User: Which surface of the target, a peptidyl-prolyl cis-trans isomerase, does this nanobody cover?
Target: MNGMKVETLKQGSGEESKNGDTVNVHYTGTLEDGTKFDSSVDRNQPFSFTLGAGQVIKGWDLGVLGMKIGEKRKLTIPSDLGYGSTGTPGGPIPPNATLIFEVELLGINN
Starting binder: QVQLQESGGGLVQAGGSLRLTCALSERLSSLYAAGWFRQPPGKEREFVASLRVSSGSTHYTDSVKGRFTISRDNAENTLYLQMNSLKTEDTAVYYCAATKRYYGPSITLFDYWGQGTQVTVSS

Modelled complex:
Amino acid sequence: MNGMKVETLKQGSGEESKNGDTVNVHYTGTLEDGTKFDSSVDRNQPFSFTLGAGQVIKGWDLGVLGMKIGEKRKLTIPSDLGYGSTGTPGGPIPPNATLIFEVELLGINN
Amino acid sequence: QVQLQESGGGLVQAGGSLRLTCALSERLSSLYAAGWFRQPPGKEREFVASLRVSSGSTHYTDSVKGRFTISRDNAENTLYLQMNSLKTEDTAVYYCAATKRYYGPSITLFDYWGQGTQVTVSS
């Protein structure tokens, strides 16, 4: 929790997302060096998950909480709120990686 | 959906070798990654080795580097783990695992798992 940076890039409107909501987002994730490791925008397919349920890394459960529809945030997630010292062996995230996500909330409970 | 079946486990003396085999129900080329995990007695499941399908890049946990080799046979649709210089600490149930699609925020990289095969290394 301490050490995660949250920046509002675009304001949204309406109700805030809450723990237990199913949320729909677009995201782009990069490493500190700017390397893009994934993007739902590139796939043209929104990503859905249950907020606060541990389905995503801790930094996402914390950083998406309270977003309004249309809001876009930049999340700078230290490794202990991401994938820790393990990273994603077999995937693109190295050990101890800081992750940068831009996340746009598209819908709540749809 | 992706079915995985391990074989090749057994009892082996320290210093010996085993080759584990994982048969897959889908073609390896359709996967993002495949790998091996193990669960030692009384411990949590831990990562052993993985292979990124598109690049062929391999990754190993430190304790097995230089002793274990992950490989594949696309024609036979099979993933392997060659285990050399086995130690008693390598005793575990070994699981084959796979991922069809990568979603960057997800905590679960590997979604499909085999039933496991027992490897017992005796001194």

Advisor: Numbering each chain sequentially, the binder's CDR3 fills a pocket lined by target Y27, F47, V56, I57, W60 and Y83, while CDR2 meets the target's T88–I93 loop. All structures and effects here are unverified predictions from a model. Each mutant is compared with the template, the best design so far.

User: Binder Y32 in CDR1 grazes target G90–P92, and P105 in CDR3 sits in the pocket. Is Y32->M with P105->F predicted to bind more poorly, as my colleague thinks?

Advisor: Yes, far more poorly in the prediction. No reliable pose emerges, and either swap could be responsible.

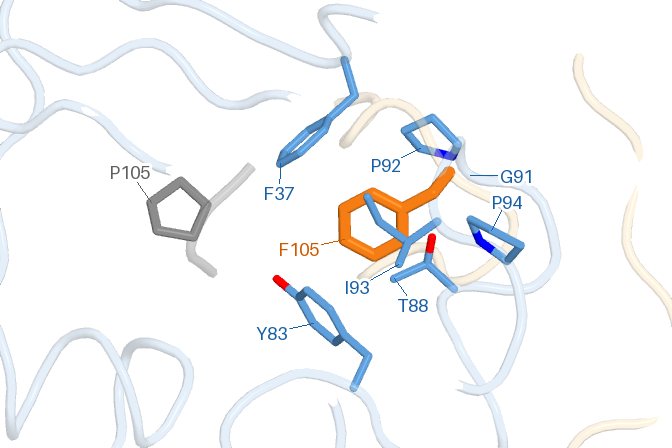
P105->F overlaid on the template's pose near target F37 and Y83, with the old side chain gray, the new orange and target residues blue. Dashes in these pictures mark polar contacts in a single prediction; the text counts only contacts that most of the models share.

User: Binder R52 in CDR2 hydrogen-bonds to target G91's backbone, and Y103 in CDR3 rests against target R43 and F47. Is predicted binding gained or reduced with R52->F plus Y103->F?

Advisor: Sharply reduced, the model predicts, with no dependable placement. Both swaps remove hydrogen-bonding groups, which may matter.

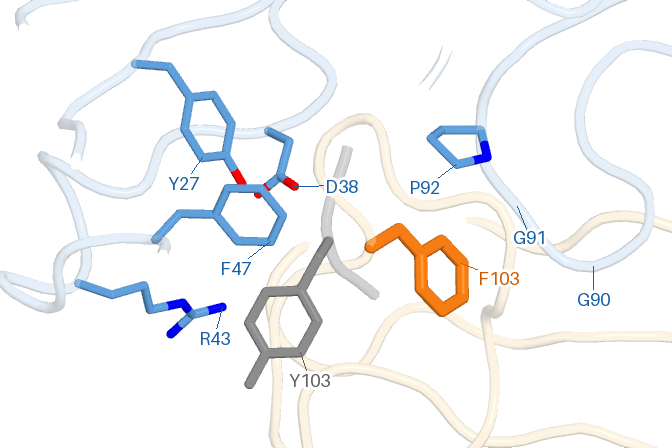
Y103->F with target R43 and F47.

User: Binder H59 in CDR2 just brushes target G90. Would H59->I be expected to disrupt binding?

Advisor: No, predicted binding looks undisturbed. Isoleucine packs against G90, while binder I107 loses its backbone bond to target Q55, perhaps an even trade. The template stays.

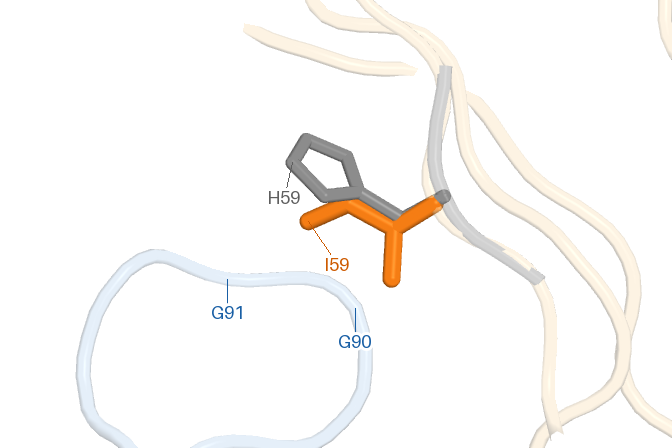
H59->I by target G90 and G91, with the old binder overlaid on the new pose.

User: Would Y32->G with Y103->S be expected to raise or lower binding? Those binder tyrosines meet the target's loop and its R43 and F47, respectively.

Advisor: Lower it greatly, most likely. The model finds no convincing complex, possibly because removing two rings costs packing or loop support.

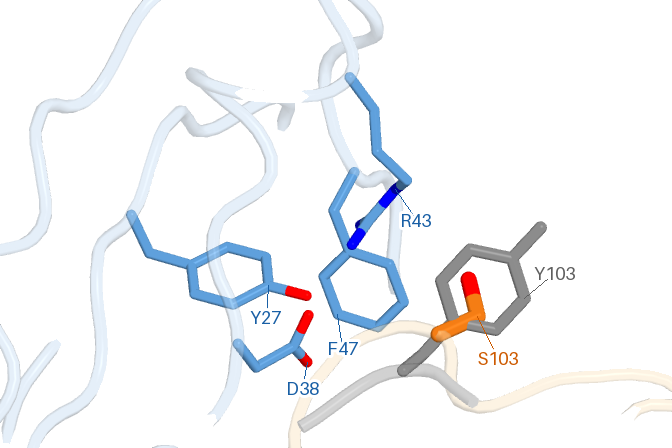
Y103->S with target Y27, R43 and F47.

User: In CDR3, binder Y102 lies against target F37, D38 and P92, and L109 against target T88. What is the impact of Y102->K with L109->A?

Advisor: Predicted binding strength drops steeply, and the pose becomes uncertain. Lysine may suit the largely nonpolar patch poorly, and alanine has less reach than leucine.

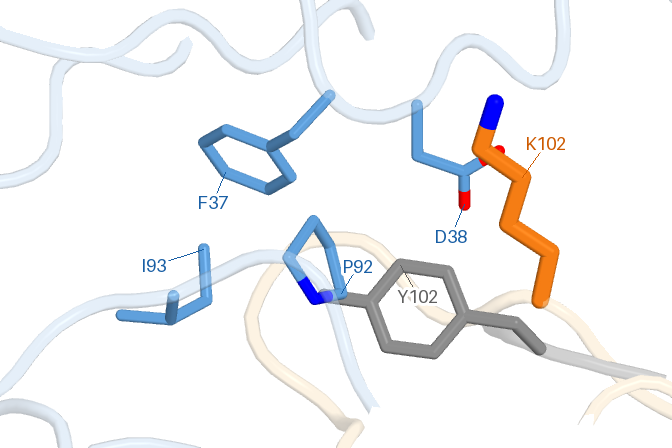
Y102->K overlaid on the template's pose near target F37, D38 and P92.

User: Binder S50 in CDR2 hydrogen-bonds to target G90's backbone. What would you expect from S50->F with L109->M, at the T88 contact?

Advisor: Expect much weaker binding, with no trustworthy pose. Phenylalanine cannot make serine's bond and may crowd the loop, though methionine could also contribute.

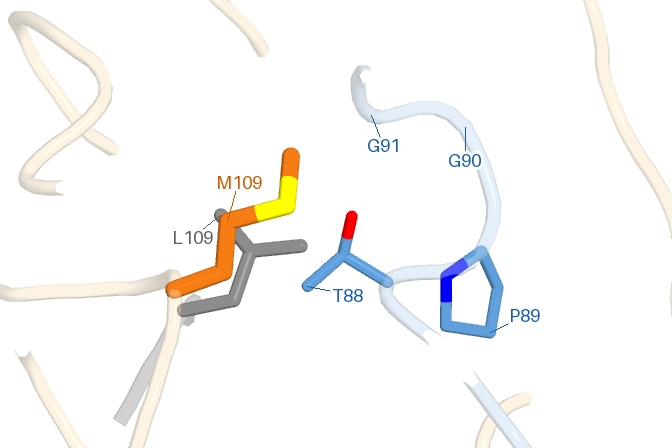
L109->M with target T88–G91.

User: My colleague expects S50->I alone, at that G90 contact, to bind more poorly than the template. Is that true?

Advisor: Yes, by a wide predicted margin, and no firm pose remains. This single swap suggests the site favors a small hydrogen-bonding side chain.

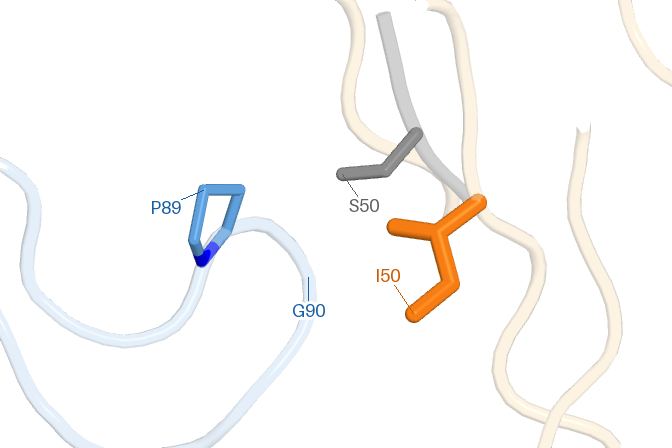
S50->I with target P89 and G90.

User: Binder I107 in CDR3 lies along target Q55–I57, with a backbone bond to Q55. Is modelled binding gained or reduced by I107->L with Y102->V, beside target F37 and P92?

Advisor: Greatly reduced, as modelled, without a credible pose. Valine may cover too little of the ring's patch, but leucine's share is unknown.

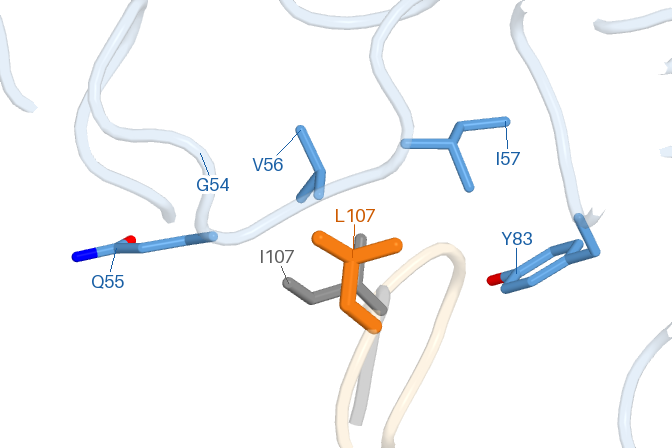
I107->L with target G54–I57 and Y83.

User: Binder S106 in CDR3 bonds through its backbone to target Y83. Would S106->I be expected to disrupt binding?

Advisor: Yes, predicted binding is weaker. Isoleucine keeps that bond and adds packing against target F47, so the contacts don't explain the decline.

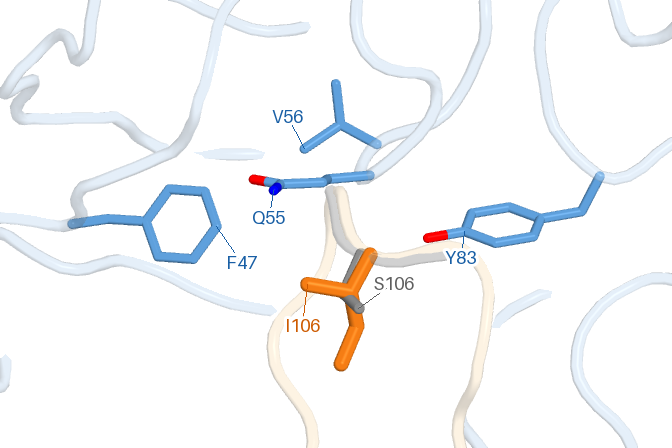
S106->I with target F47, V56 and Y83.

User: Binder Y102 touches target F37, D38 and P92, while P105 touches target Y27, F47, V56 and W60. Would Y102->F with P105->W be predicted to raise or lower binding?

Advisor: Raise it, most likely, and both swaps enter the template. W105 keeps proline's pocket contacts and backbone bond to target I57, adding a hydrogen bond to Y27. F102 leaves D38 and packs against target F37, Y83, T88, P92 and I93.

Some neighbors lose contacts, including binder G104's bond to Y27, and binder R101 nears the like-charged target R43. Fuller nonpolar packing plausibly outweighs this, though neither swap is isolated.

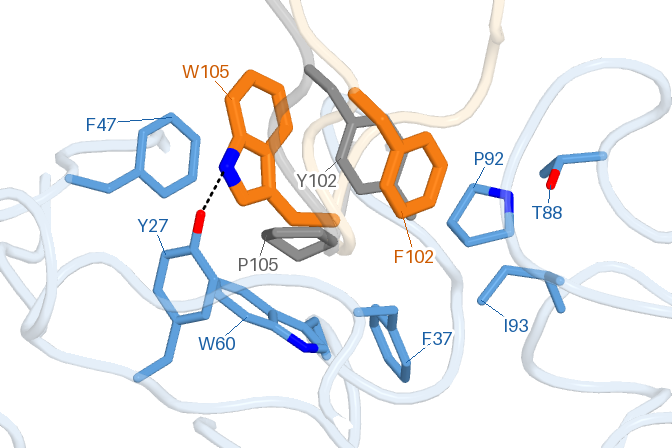
P105->W and Y102->F with target Y27, F37, W60 and P92.

User: Binder T99 in CDR3 has no consistent target contact, and S106 has its backbone bond to target Y83. What is the impact of T99->Y with S106->I?

Advisor: Predicted binding strength increases, and both are carried forward. Y99 hydrogen-bonds to the backbone of target P89 and G91, I106 keeps the Y83 bond, and binder A33 now packs against G90. Since S106->I alone hurt earlier, tyrosine's reach to the loop is the likelier cause, but the template has changed in between.

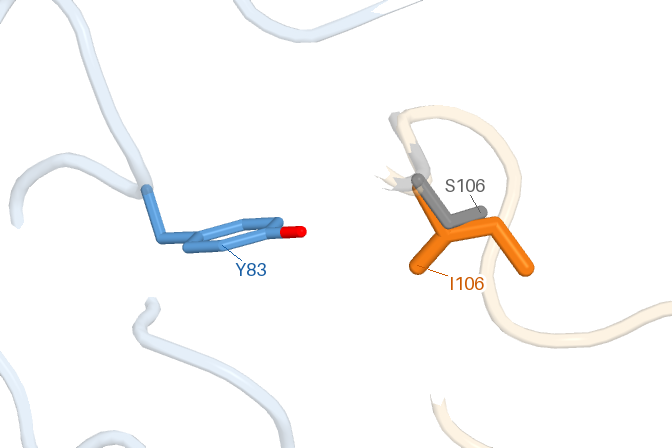
S106->I with target Y83.

User: Binder R52 now packs against and hydrogen-bonds to target G90 and G91, while F102 touches target F37, T88, P92 and I93. What would you expect from R52->K with F102->L?

Advisor: Expect far weaker binding, with no settled pose. Lysine offers fewer hydrogen-bonding options and leucine lacks a flat ring, and either could matter.

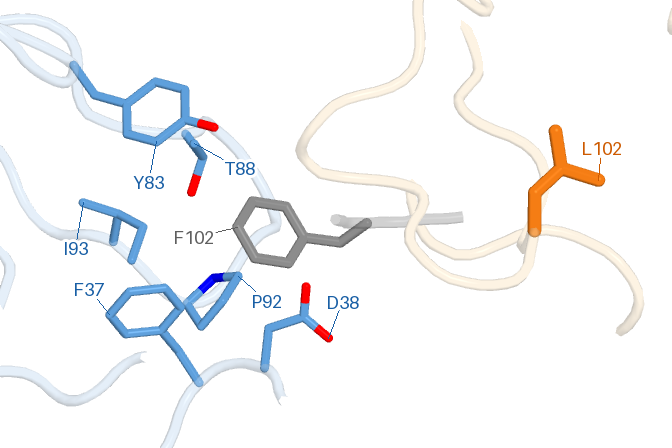
F102->L overlaid on the template's pose near target F37, P92 and I93.

User: Binder A33 in CDR1 touches target G90, and W105 fills the pocket. Is my colleague right that A33->N with W105->V is predicted to bind more poorly?

Advisor: Yes, the predicted loss is large. N33 bonds to the backbone of target P89 and G90, but binder R52 lets go of G91. V105 stays in the pocket and gains target F101 and Y83, yet loses V56 and the Y27 hydrogen bond. Valine may underfill the space, though asparagine could share the blame.

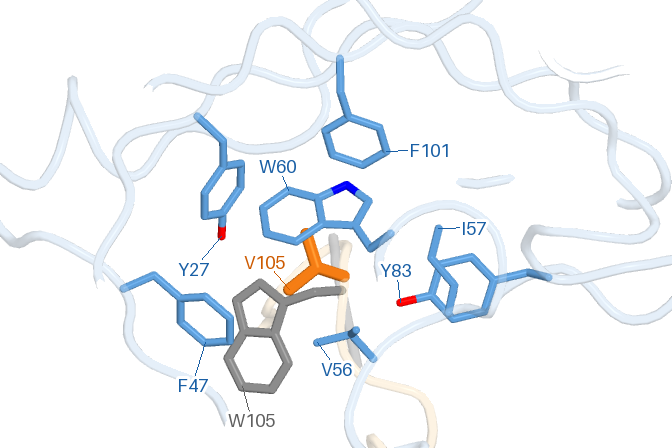
W105->V with target Y27, V56, W60 and F101.

User: Is predicted binding gained or reduced with F102->Q alone, where the ring meets target F37, T88, P92 and I93?

Advisor: Heavily reduced in the model, which cannot place the binder reliably. A flexible polar amide is probably a poor substitute for a ring on this greasy patch.

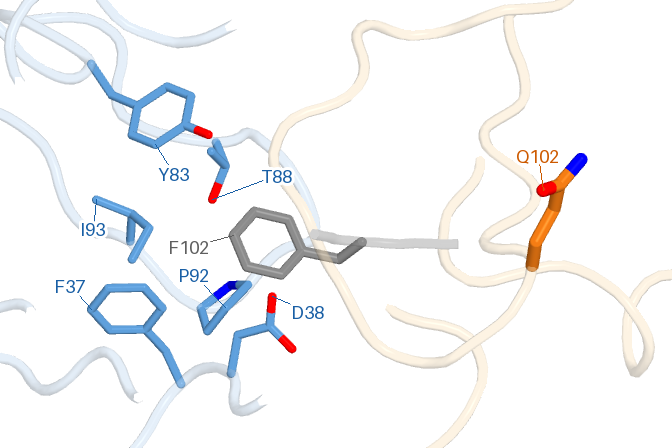
F102->Q overlaid on the template's pose near target F37, T88 and P92.

User: Would R52->N be expected to disrupt binding, given arginine's packing and hydrogen bonds at target G90 and G91?

Advisor: No, it enhances predicted binding and joins the template. N52 keeps only a hydrogen bond to G90's backbone, so added contact isn't the explanation. A short, neutral donor may serve this loop at less cost in flexibility and desolvation.

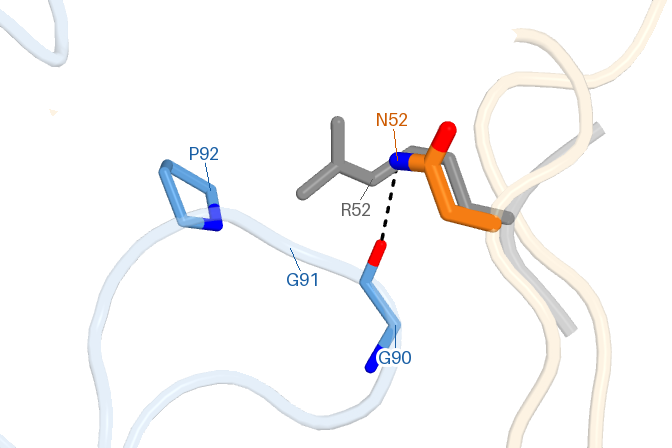
R52->N with target G90–P92.

User: Binder Y32 skims target G90–P92, and H59 has no persistent contact. Would Y32->N with H59->L be expected to raise or lower binding?

Advisor: Lower it substantially, most likely, leaving no clear pose. Such light contacts don't explain that. Y32 may support the binder's own loops, but it is never swapped alone.

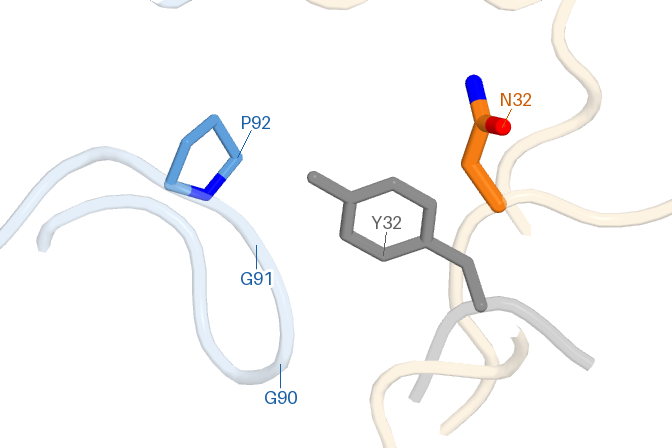
Y32->N with target G90–P92.

User: Binder Y99 bonds to target P89 and G91, and F102 sits between target F37 and the loop. What is the impact of Y99->R with F102->I?

Advisor: Predicted binding strength falls sharply, and no pose is convincing. Arginine may not reproduce tyrosine's bonding geometry, and position 102 again loses its ring.

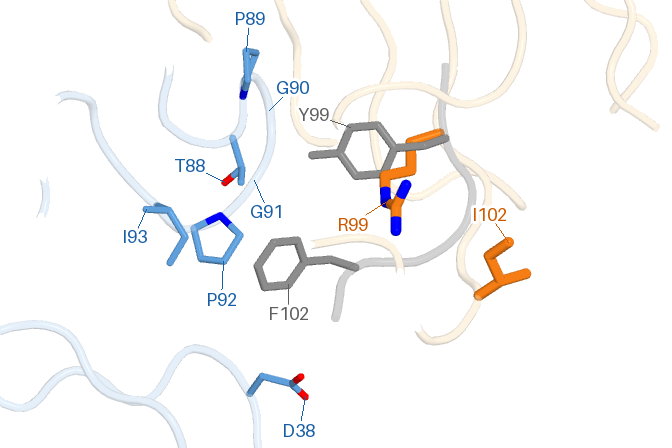
F102->I and Y99->R overlaid on the template's pose near target T88–I93.

User: Binder S50 touches target P89 and bonds to G90, while L109 rests on target T88. What would you expect from S50->Y with L109->N?

Advisor: Expect much weaker binding. Y50 packs against P89 and G90 but loses the hydrogen bond, and N109 only grazes target Y83 and T88. Both changes plausibly loosen the hold on the loop.

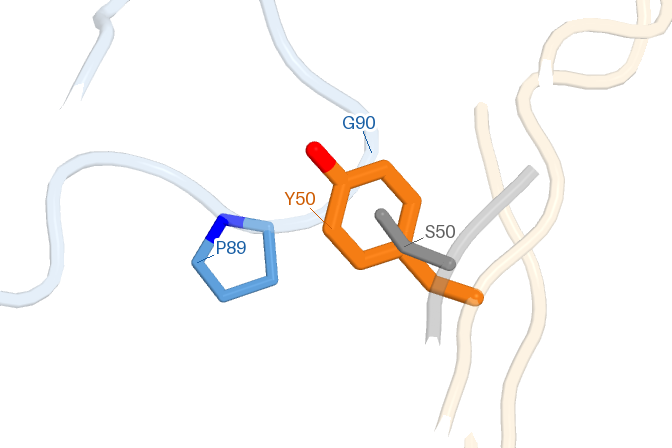
S50->Y with target P89 and G90.

User: Which design comes out best overall?

Advisor: The template carrying R52->N, T99->Y, Y102->F, P105->W and S106->I. It is predicted to bind far better than the start, with a confidently modelled interface.
Final binder: QVQLQESGGGLVQAGGSLRLTCALSERLSSLYAAGWFRQPPGKEREFVASLNVSSGSTHYTDSVKGRFTISRDNAENTLYLQMNSLKTEDTAVYYCAAYKRFYGWIITLFDYWGQGTQVTVSS

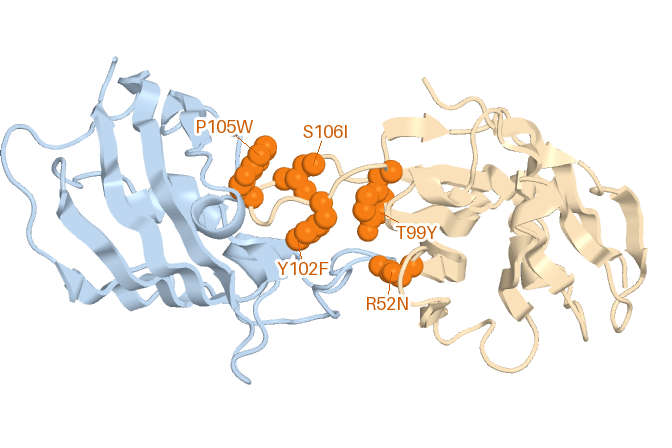
The final complex, with the target pale blue, the binder pale orange and side chains that differ from the start as orange spheres.

User: What does this target want from a binder?

Advisor: The predictions favor two aromatic anchors: tryptophan at binder 105, filling the pocket and bonding to target Y27, and phenylalanine at 102, between target F37 and P92. Around them, the backbone of binder 104–106 bonds to target D38, I57 and Y83, while binder Y103, I107 and L109 pack against target R43, G54–V56 and T88, respectively.

The target's P89–G91 stretch offers mainly backbone, and the predictions favor well-placed donors there: small serine at binder 50, short asparagine at 52 and long-reaching tyrosine at 99.

They disfavor bulk at 50 and nonaromatic residues at 102. Replacing binder Y32, Y103 or L109, or putting valine or phenylalanine at 105, also looks risky, though that evidence comes only from paired swaps.